Side-chain requirements of a small protein binder for FliS

A binder for this site on FliS, the flagellar secretion chaperone of Desulfurivibrio, must cover nonpolar helical surface while accommodating the charged side chains and exposed loop backbone around it. The starting design is a 92-residue minibinder. All structures here are modelled, and every effect on binding is a computed judgement of the interface, not a measurement.

Target sequence: MYARNRVQAYRQSESAAVHPVKLIHMIYERVLTHLAYAEEAVVANDPLRRGENLSKAIALISELNAAVNPKDESEAAAFLRGLYGAIMVELPKVAINNDAEILRQAARYIAELKKVWEETAMQESGVLAEKKAAMQPSQEAKAKMTPVSVSI

Starting binder sequence: NIKSSFYINVVKALLAMLYGGDEESSEKIKNMSKEELKKMLAEAEEIEFDDNEELKAFFKKRFPSLSDERIDNLIKILFDDDYPSKTFKKSQ

Predicted structure:
């Protein structure tokens, strides 16, 4: 089943390829998704859903923190470790205090990193151009996905 | 608000996460000019995979600092749920 799910994801994209810069983007997007669902759960007083999404967001941030190259002694690497570490300290508090502002603050930091990544690495690698192959001919891509041509 | 040179260095740290699997590669990324970074990113190629073993190998290659167990957990979270990919404001 797991292998077939990966093959199905492959078939959804004709290239069936993943550019390495997409990996970090996928992780950031998934963190933001789980933070958004955790916030919805806080508002809805749904602690089960809150806990499930908190857990996944924390786990993803933990993996990012562990993935920072240990040989990288730059201030930027220290910033990333510090930011991910602070988020890992703050997010569990939501399970106790139900404070959605903790979720929003974490989301603001991750969204800023995601935006920087999109505007630099993903743009320069052509990944956004592939995903946005329709940026100029978006009507053309839309027409290809419908059975009736409405390109006008 | 954006510290342009600082964010270039943040990008380098993220690239060292993905491509700095050995000492030479890590040091090369650290010392790249802005123009060299742009060239490297423009030349980077997609990786194809057909099954879970190839997918895991791809993740292990791109996150060399992560243990095998951590790679398994990362893949599980990323691919086990069918969540929308939209940001917070666009979620249902």
């Amino acid at each position: 089943m797991y292998a077939r799910n990966r093959v199905q994801a492959y078939r959804q994209s004709e290239s069936a390829a993943v550019h390495p810069v997409k990996l970090i983007h996928m992780i950031y997007e998934r963190v933001l998704t789980h933070l958004a669902y955790a916030e919805e759960a806080v508002v809805a007083n749904d602690p089960l859903r809150r806990g499930e999404n908190l857990s996944k967001a924390i786990a993803l941030i933990s993996e990012l923190n562990a993935a920072v190259n240990p040989k990288d002694e730059s201030e930027a690497a220290a910033f990333l470790r510090g930011l991910y570490g602070a988020i890992m300290v703050e997010l569990p508090k939501v399970a106790i205090n139900n404070d959605a502002e903790i979720l929003r603050q974490a989301a603001r930091y991750i969204a800023e990193l995601k935006k920087v990544w999109e505007e630099t690495a993903m743009q320069e690698s052509g990944v956004l151009a592939e995903k946005k192959a329709a940026m100029q001919p978006s009507q053309e891509a839309k027409a290809k996905m419908t059975p009736v041509s409405v390109s006008i | 608000n954006i510290k342009s040179s600082f964010y270039i260095n943040v990008v380098k740290a993220l690239l060292a996460m993905l491509y700095g699997g050995d000492e030479e590669s890590s040091e090369k990324i650290k010392n790249m000019s802005k123009e060299e970074l742009k060239k490297m990113l423009a030349e980077a190629e997609e990786i194809e995979f057909d099954d879970n073993e190839e997918l895991k190998a791809f993740f292990k290659k791109r996150f060399p600092s992560l243990s095998d167990e951590r790679i398994d957990n990362l893949i599980k979270i990323l691919f086990d749920d069918d969540y929308p990919s939209k940001t917070f404001k666009k979620s249902q």

Each variant is compared with the parent sequence, the best design up to that point. Substitutions always refer to the binder.

F49V replaces a loop phenylalanine that rests on target Val18. It should make binding tighter. Val49 gives up that packing but forms a backbone-to-backbone hydrogen bond with target Ala16, while binder Glu48 leaves target Ala17. The smaller side chain may let the two loops lie together more easily. F49V enters the parent sequence.

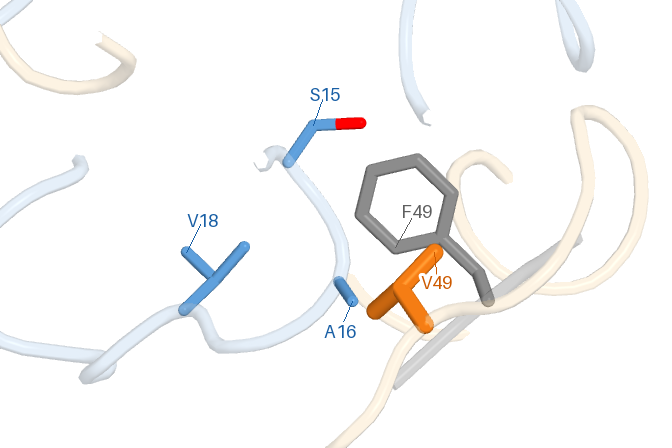
F49V beside target Ser15, Ala16 and Val18, with the old side chain in gray, the new one in orange and target residues in blue. The close-ups each come from a single predicted structure, whose polar contacts are dashed; a bond that most other predictions lack is treated as absent in the text.

In A16D+F59W+S91G, binder Ala16 originally grazes target Asn69 and Asp72, Phe59 lies against target Leu23, and Ser91 has no stable partner. The variant shows a large predicted loss of affinity. Asp16 hydrogen-bonds to Asn69 but sits near the like-charged Asp72, and Trp59 extends to target Ile27. The binder shifts, and its first helix loses contacts with target Ile24, Ala76 and Ala77. Charge repulsion or added bulk could be responsible.

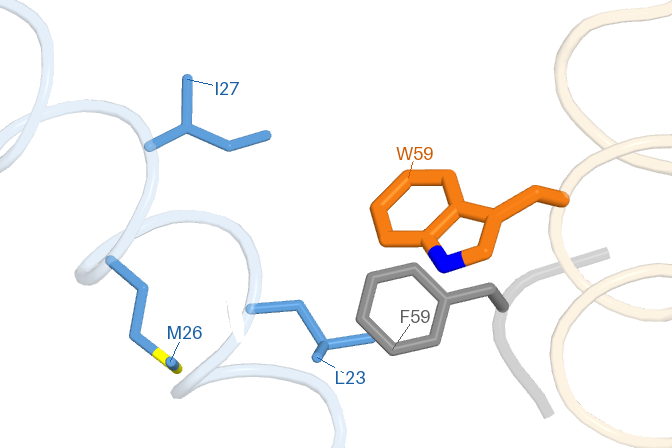
F59W with target Leu23, Met26 and Ile27.

I47Y+R70I alters binder Ile47, whose backbone pairs with that of target Val18, and Arg70, which hydrogen-bonds to target Ser62, forms a salt bridge with Glu63 and touches Ala66. The predicted change in binding is a large decrease. No reliable bound arrangement emerges, so neither the larger ring nor the lost charge can be singled out.

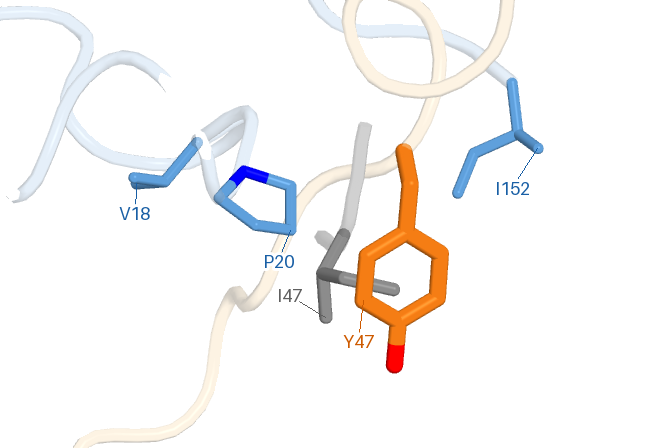
I47Y laid onto the earlier design's pose, near target Val18 and Pro20.

L41M+A44L changes binder Leu41, which sits against target Ala121, Glu124 and Ser125, and Ala44, which brushes target His19. Adding the pair should weaken binding greatly. The model cannot place this binder with confidence either. Both new side chains are longer, so crowding is possible, though no contacts are available to show it.

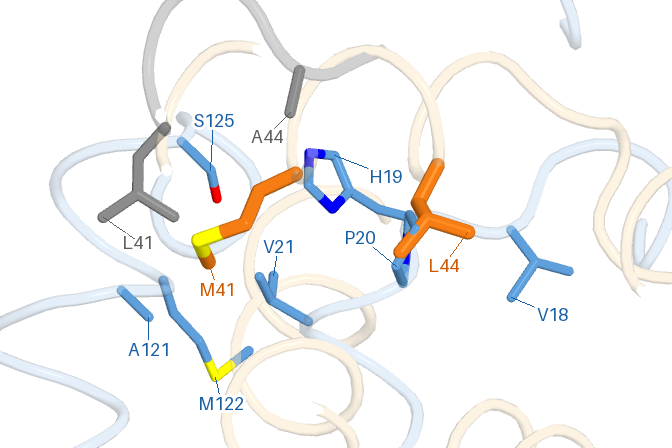
L41M+A44L laid onto the earlier design's pose, near target His19, Val21, Ala121 and Ser125.

F59Q changes only the binder ring that covers target Leu23. A large loss of affinity is predicted, with no dependable placement of the binder. A polar amide is probably a poor replacement on this nonpolar surface or in the binder's own core. Since the tryptophan-containing variant also fared badly, size may matter here as well as hydrophobicity.

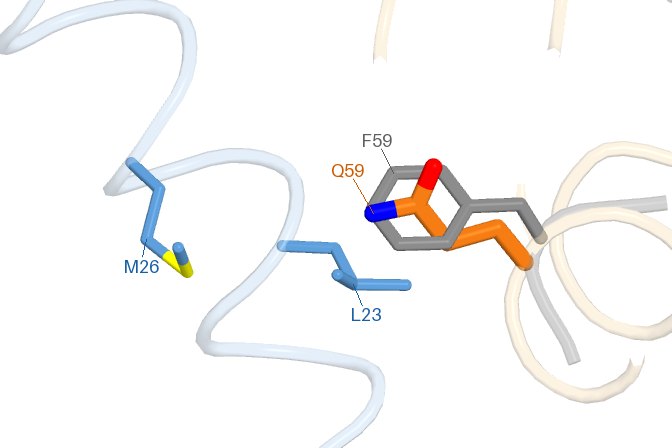
F59Q with target Leu23 and Met26.

Y7V+S91Y replaces binder Tyr7, which hydrogen-bonds to target Glu112 and lies on Val116, together with the unengaged Ser91. Computed binding decreases. Val7 keeps the Val116 contact but cannot reach or hydrogen-bond to the carboxylate, and Tyr91 finds no lasting partner. The lost tyrosine interaction is the likelier cause, although it is not isolated.

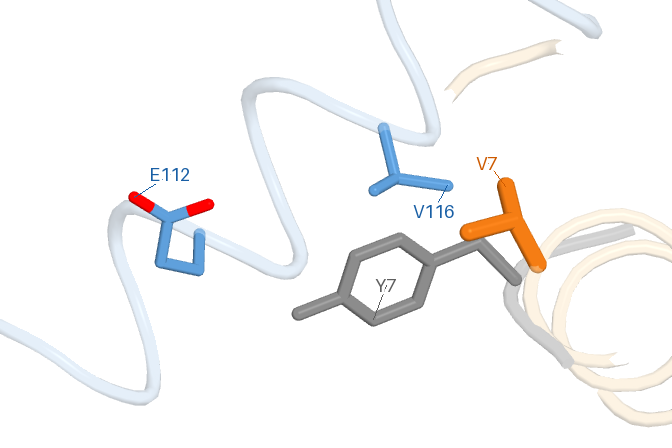
Y7V with target Glu112 and Val116.

N52E+S91E places acids at binder Asn52, which only skims target Val7 and Tyr10, and at the free Ser91. This should leave binding about the same. Glu52 touches target Ala3, Glu91 remains unpaired, and binder Asp81 gains a salt bridge with target Arg30. The backbone hydrogen bond of binder Val49 disappears, so it is either dispensable or offset by these gains.

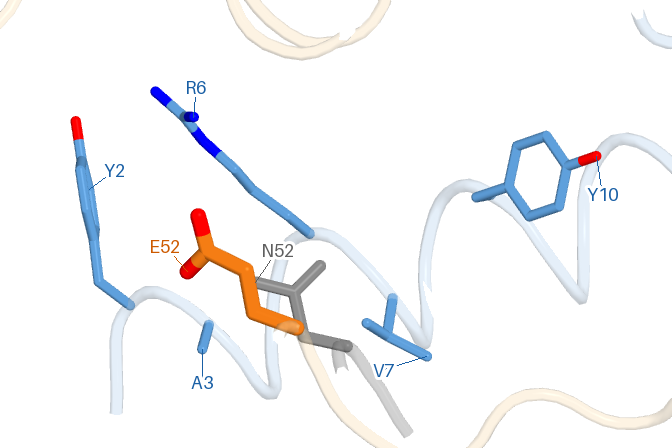
N52E with target Ala3, Arg6, Val7 and Tyr10.

R70G removes the binder side chain that engages target Ser62, Glu63 and Ala66. Predicted affinity is essentially unchanged. Gly70 scarcely meets Glu63, and binder Asn73 loses its hydrogen bond to that residue, but binder Leu66 settles against it and binder Tyr83 reaches target Asn53 and Lys56. An exposed salt bridge may be worth little when water competes for both charges. This casts suspicion on I47Y in the earlier pair, though isoleucine at position 70 could carry its own cost.

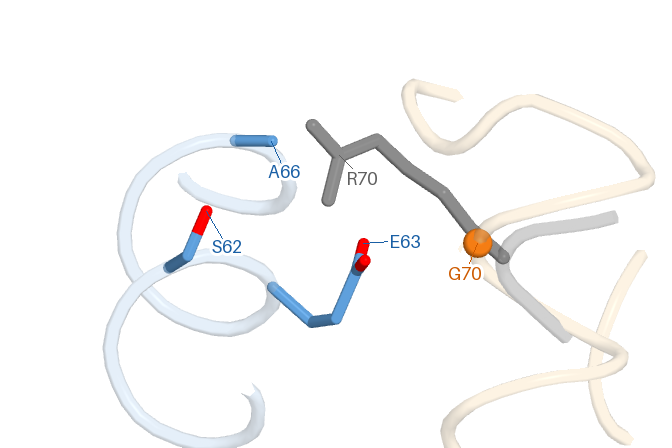
R70G with target Ser62, Glu63 and Ala66.

Y7H+E48R changes the binder tyrosine on target Glu112 and Val116, along with Glu48, which lightly touches target Ala16 and Ala17. Modelled binding falls sharply. His7 retains only Val116, Arg48 gains nothing, and the binder shifts, with its Gly20 losing a hydrogen bond to target Asn69. Both replacements of Tyr7 forfeit Glu112, which suggests that tyrosine's reach matters, although the charge reversal may also contribute.

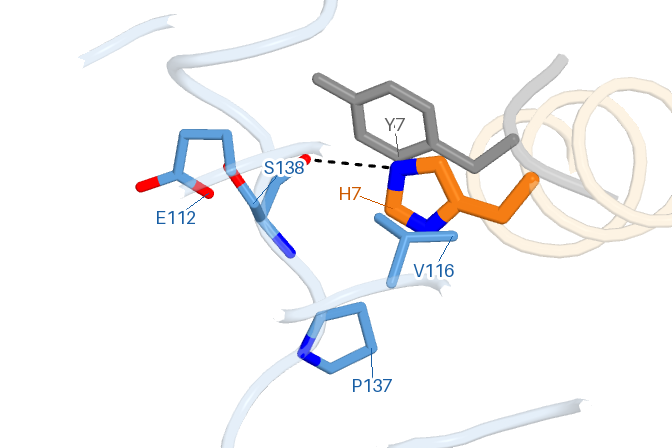
Y7H with target Glu112 and Val116.

E23Q+S26I acts on the binder's second helix, where Glu23 is in marginal contact with target Lys71 and Ser26 with target Asn69. The pair should strengthen binding. Gln23 stays peripheral, whereas Ile26 lies across target Asn69, Lys71 and Asp72. Even polar residues offer methylene groups for packing, which isoleucine plausibly exploits. Both substitutions are carried forward.

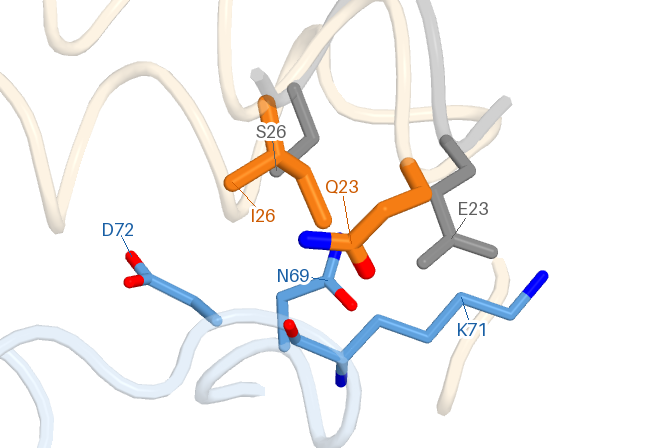
E23Q+S26I with target Asn69, Lys71 and Asp72.

I26A shortens the binder side chain that now spans those three target residues. The variant has a predicted loss of affinity. Ala26, like the original serine, hardly reaches Asn69. Because Gln23 is retained, the result supports a contribution from the bulk of Ile26 itself.

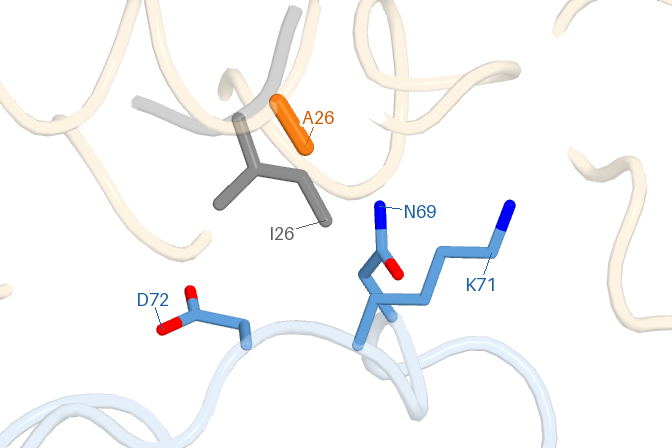
I26A with target Asn69, Lys71 and Asp72.

F79Y adds a hydroxyl to the binder ring that rests on target Met26. The computed change in binding is negligible. Tyr79 only grazes target Val18 and Met26, and binder Met17 loses contact with target Ile24. The position seems to tolerate a hydroxyl without profiting from it.

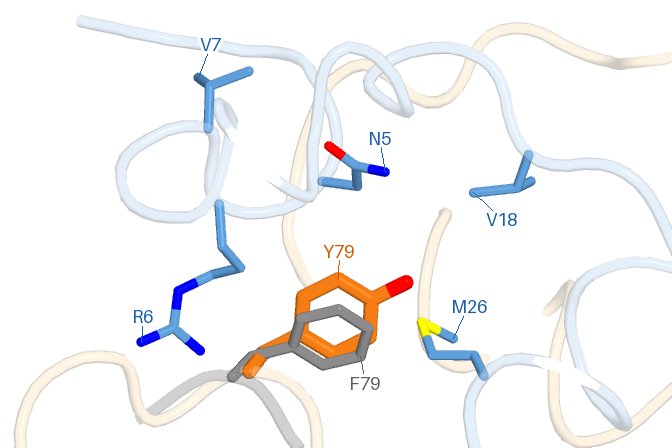
F79Y with target Arg6, Val18 and Met26.

D50E lengthens a binder loop acid that has no consistent target contact. It should make binding no different. The binder shifts, but Glu50 also lacks a steady partner, as might be expected of a conservative change at an exposed position.

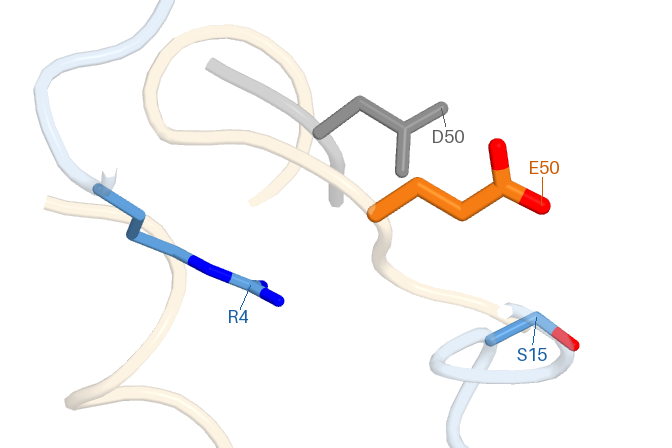
D50E with target Arg4 and Ser15.

K38R+L78K alters binder Lys38, which lies against target Glu124, and Leu78, which contacts target Met26, Ile27, Arg30 and Leu60 and hydrogen-bonds to Arg30 through its backbone. The prediction is a large loss of affinity. Arg38 gains a salt bridge with Glu124, but Lys78 keeps only Met26 as the binder moves. Placing a positive charge on a nonpolar patch beside an arginine probably costs more than the new ion pair returns.

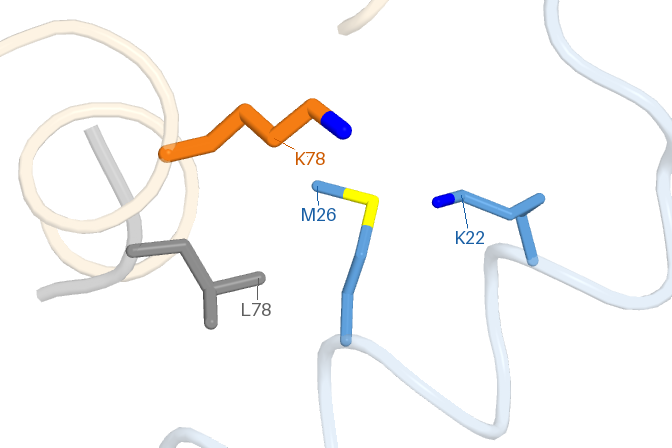
L78K near target Lys22 and Met26, with the old binder laid onto the new pose.

A16I+E46P+R62N changes three binder sites. The backbone of Ala16 hydrogen-bonds to target Asn69, Glu46 lies along target Ala17, Val18 and His19 near the like-charged Glu130, and Arg62 covers target Pro20 and Leu23. Predicted binding increases. Ile16 packs against target Asn69 and Asp72, which binder Ile26 relinquishes. Pro46 keeps Ala17 and His19, and Asn62 retains both partners. The binder shifts, and its Glu48 and Asp50 form salt bridges with target Arg11. Added packing, relief of repulsion and a stiffer loop could each contribute. All three substitutions join the parent sequence.

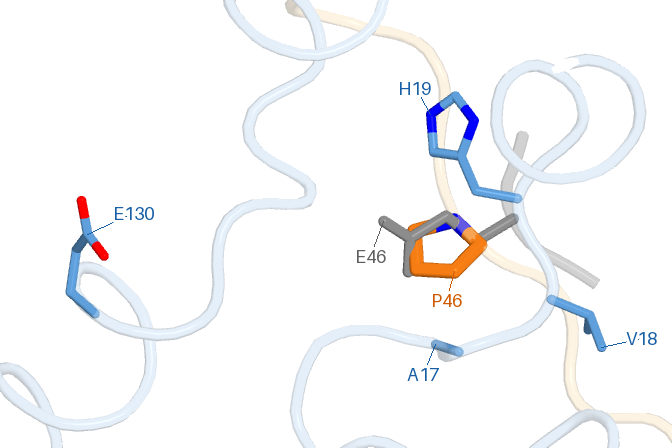
E46P with target Ala17, Val18, His19 and Glu130.

L18Q+D80S replaces binder Leu18, nestled among target Pro20, Val21, Ile24 and Trp117, and Asp80, which has no steady contact. The pair should make binding weaker. Gln18 hydrogen-bonds to the Pro20 backbone and keeps Ile24 but loses Val21 and Trp117, while Ser80 merely brushes target Arg6. The hydrogen bond probably does not repay the lost hydrophobic packing.

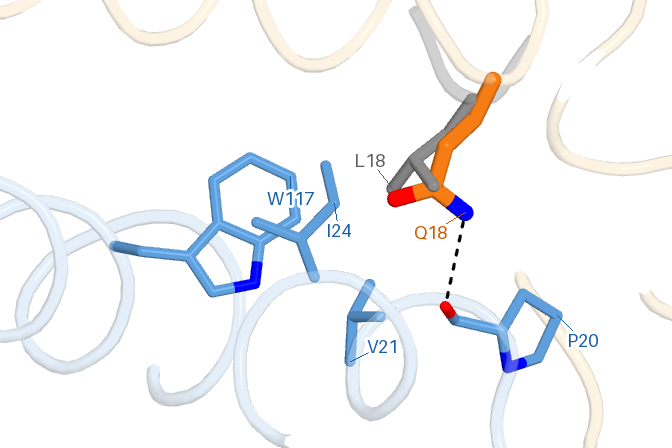
L18Q with target Pro20, Val21, Ile24 and Trp117.

The best design overall is A16I+E23Q+S26I+E46P+F49V+R62N. Its interface is modelled with confidence, and it is predicted to bind far better than the starting design.

Final binder sequence: NIKSSFYINVVKALLIMLYGGDQESIEKIKNMSKEELKKMLAEAEPIEVDDNEELKAFFKKNFPSLSDERIDNLIKILFDDDYPSKTFKKSQ

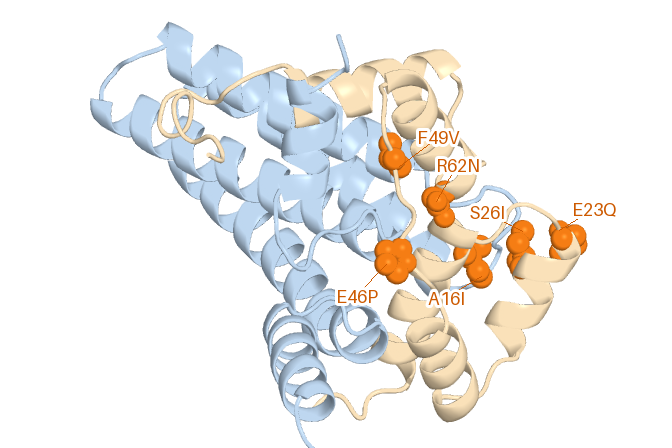
The whole final complex, with the target in pale blue, the binder in pale orange and side chains that differ from the start as orange spheres.

The predictions favor a hydrophobic center built on two regions of the binder. Leu14, Met17 and Leu18 of the first helix cover the target surface around Ile24 and Trp117, while Phe58, Phe59, Phe63, Leu74 and Leu78 cover target Leu23, Met26 and Ile27. Of these, phenylalanine at 59 has the most direct support, and paired substitutions suggest keeping leucine at 18 and 78.

Around that center, the predictions favor binder Tyr7 reaching target Glu112, and branched nonpolar side chains at binder positions 16 and 26 against the target loop from Asn69 to Asp72. Along target Ala17 to His19, the preferred binder loop carries Pro46, Ile47 and a compact Val49, with acids facing target Arg11. Binder positions 50, 52, 70 and 79 accept the particular changes made in the variants of unchanged predicted affinity. The predictions argue against polar or charged groups in the hydrophobic center and, less certainly, against acids near target Asp72 or Glu130 and longer side chains at binder positions 41, 44 and 47.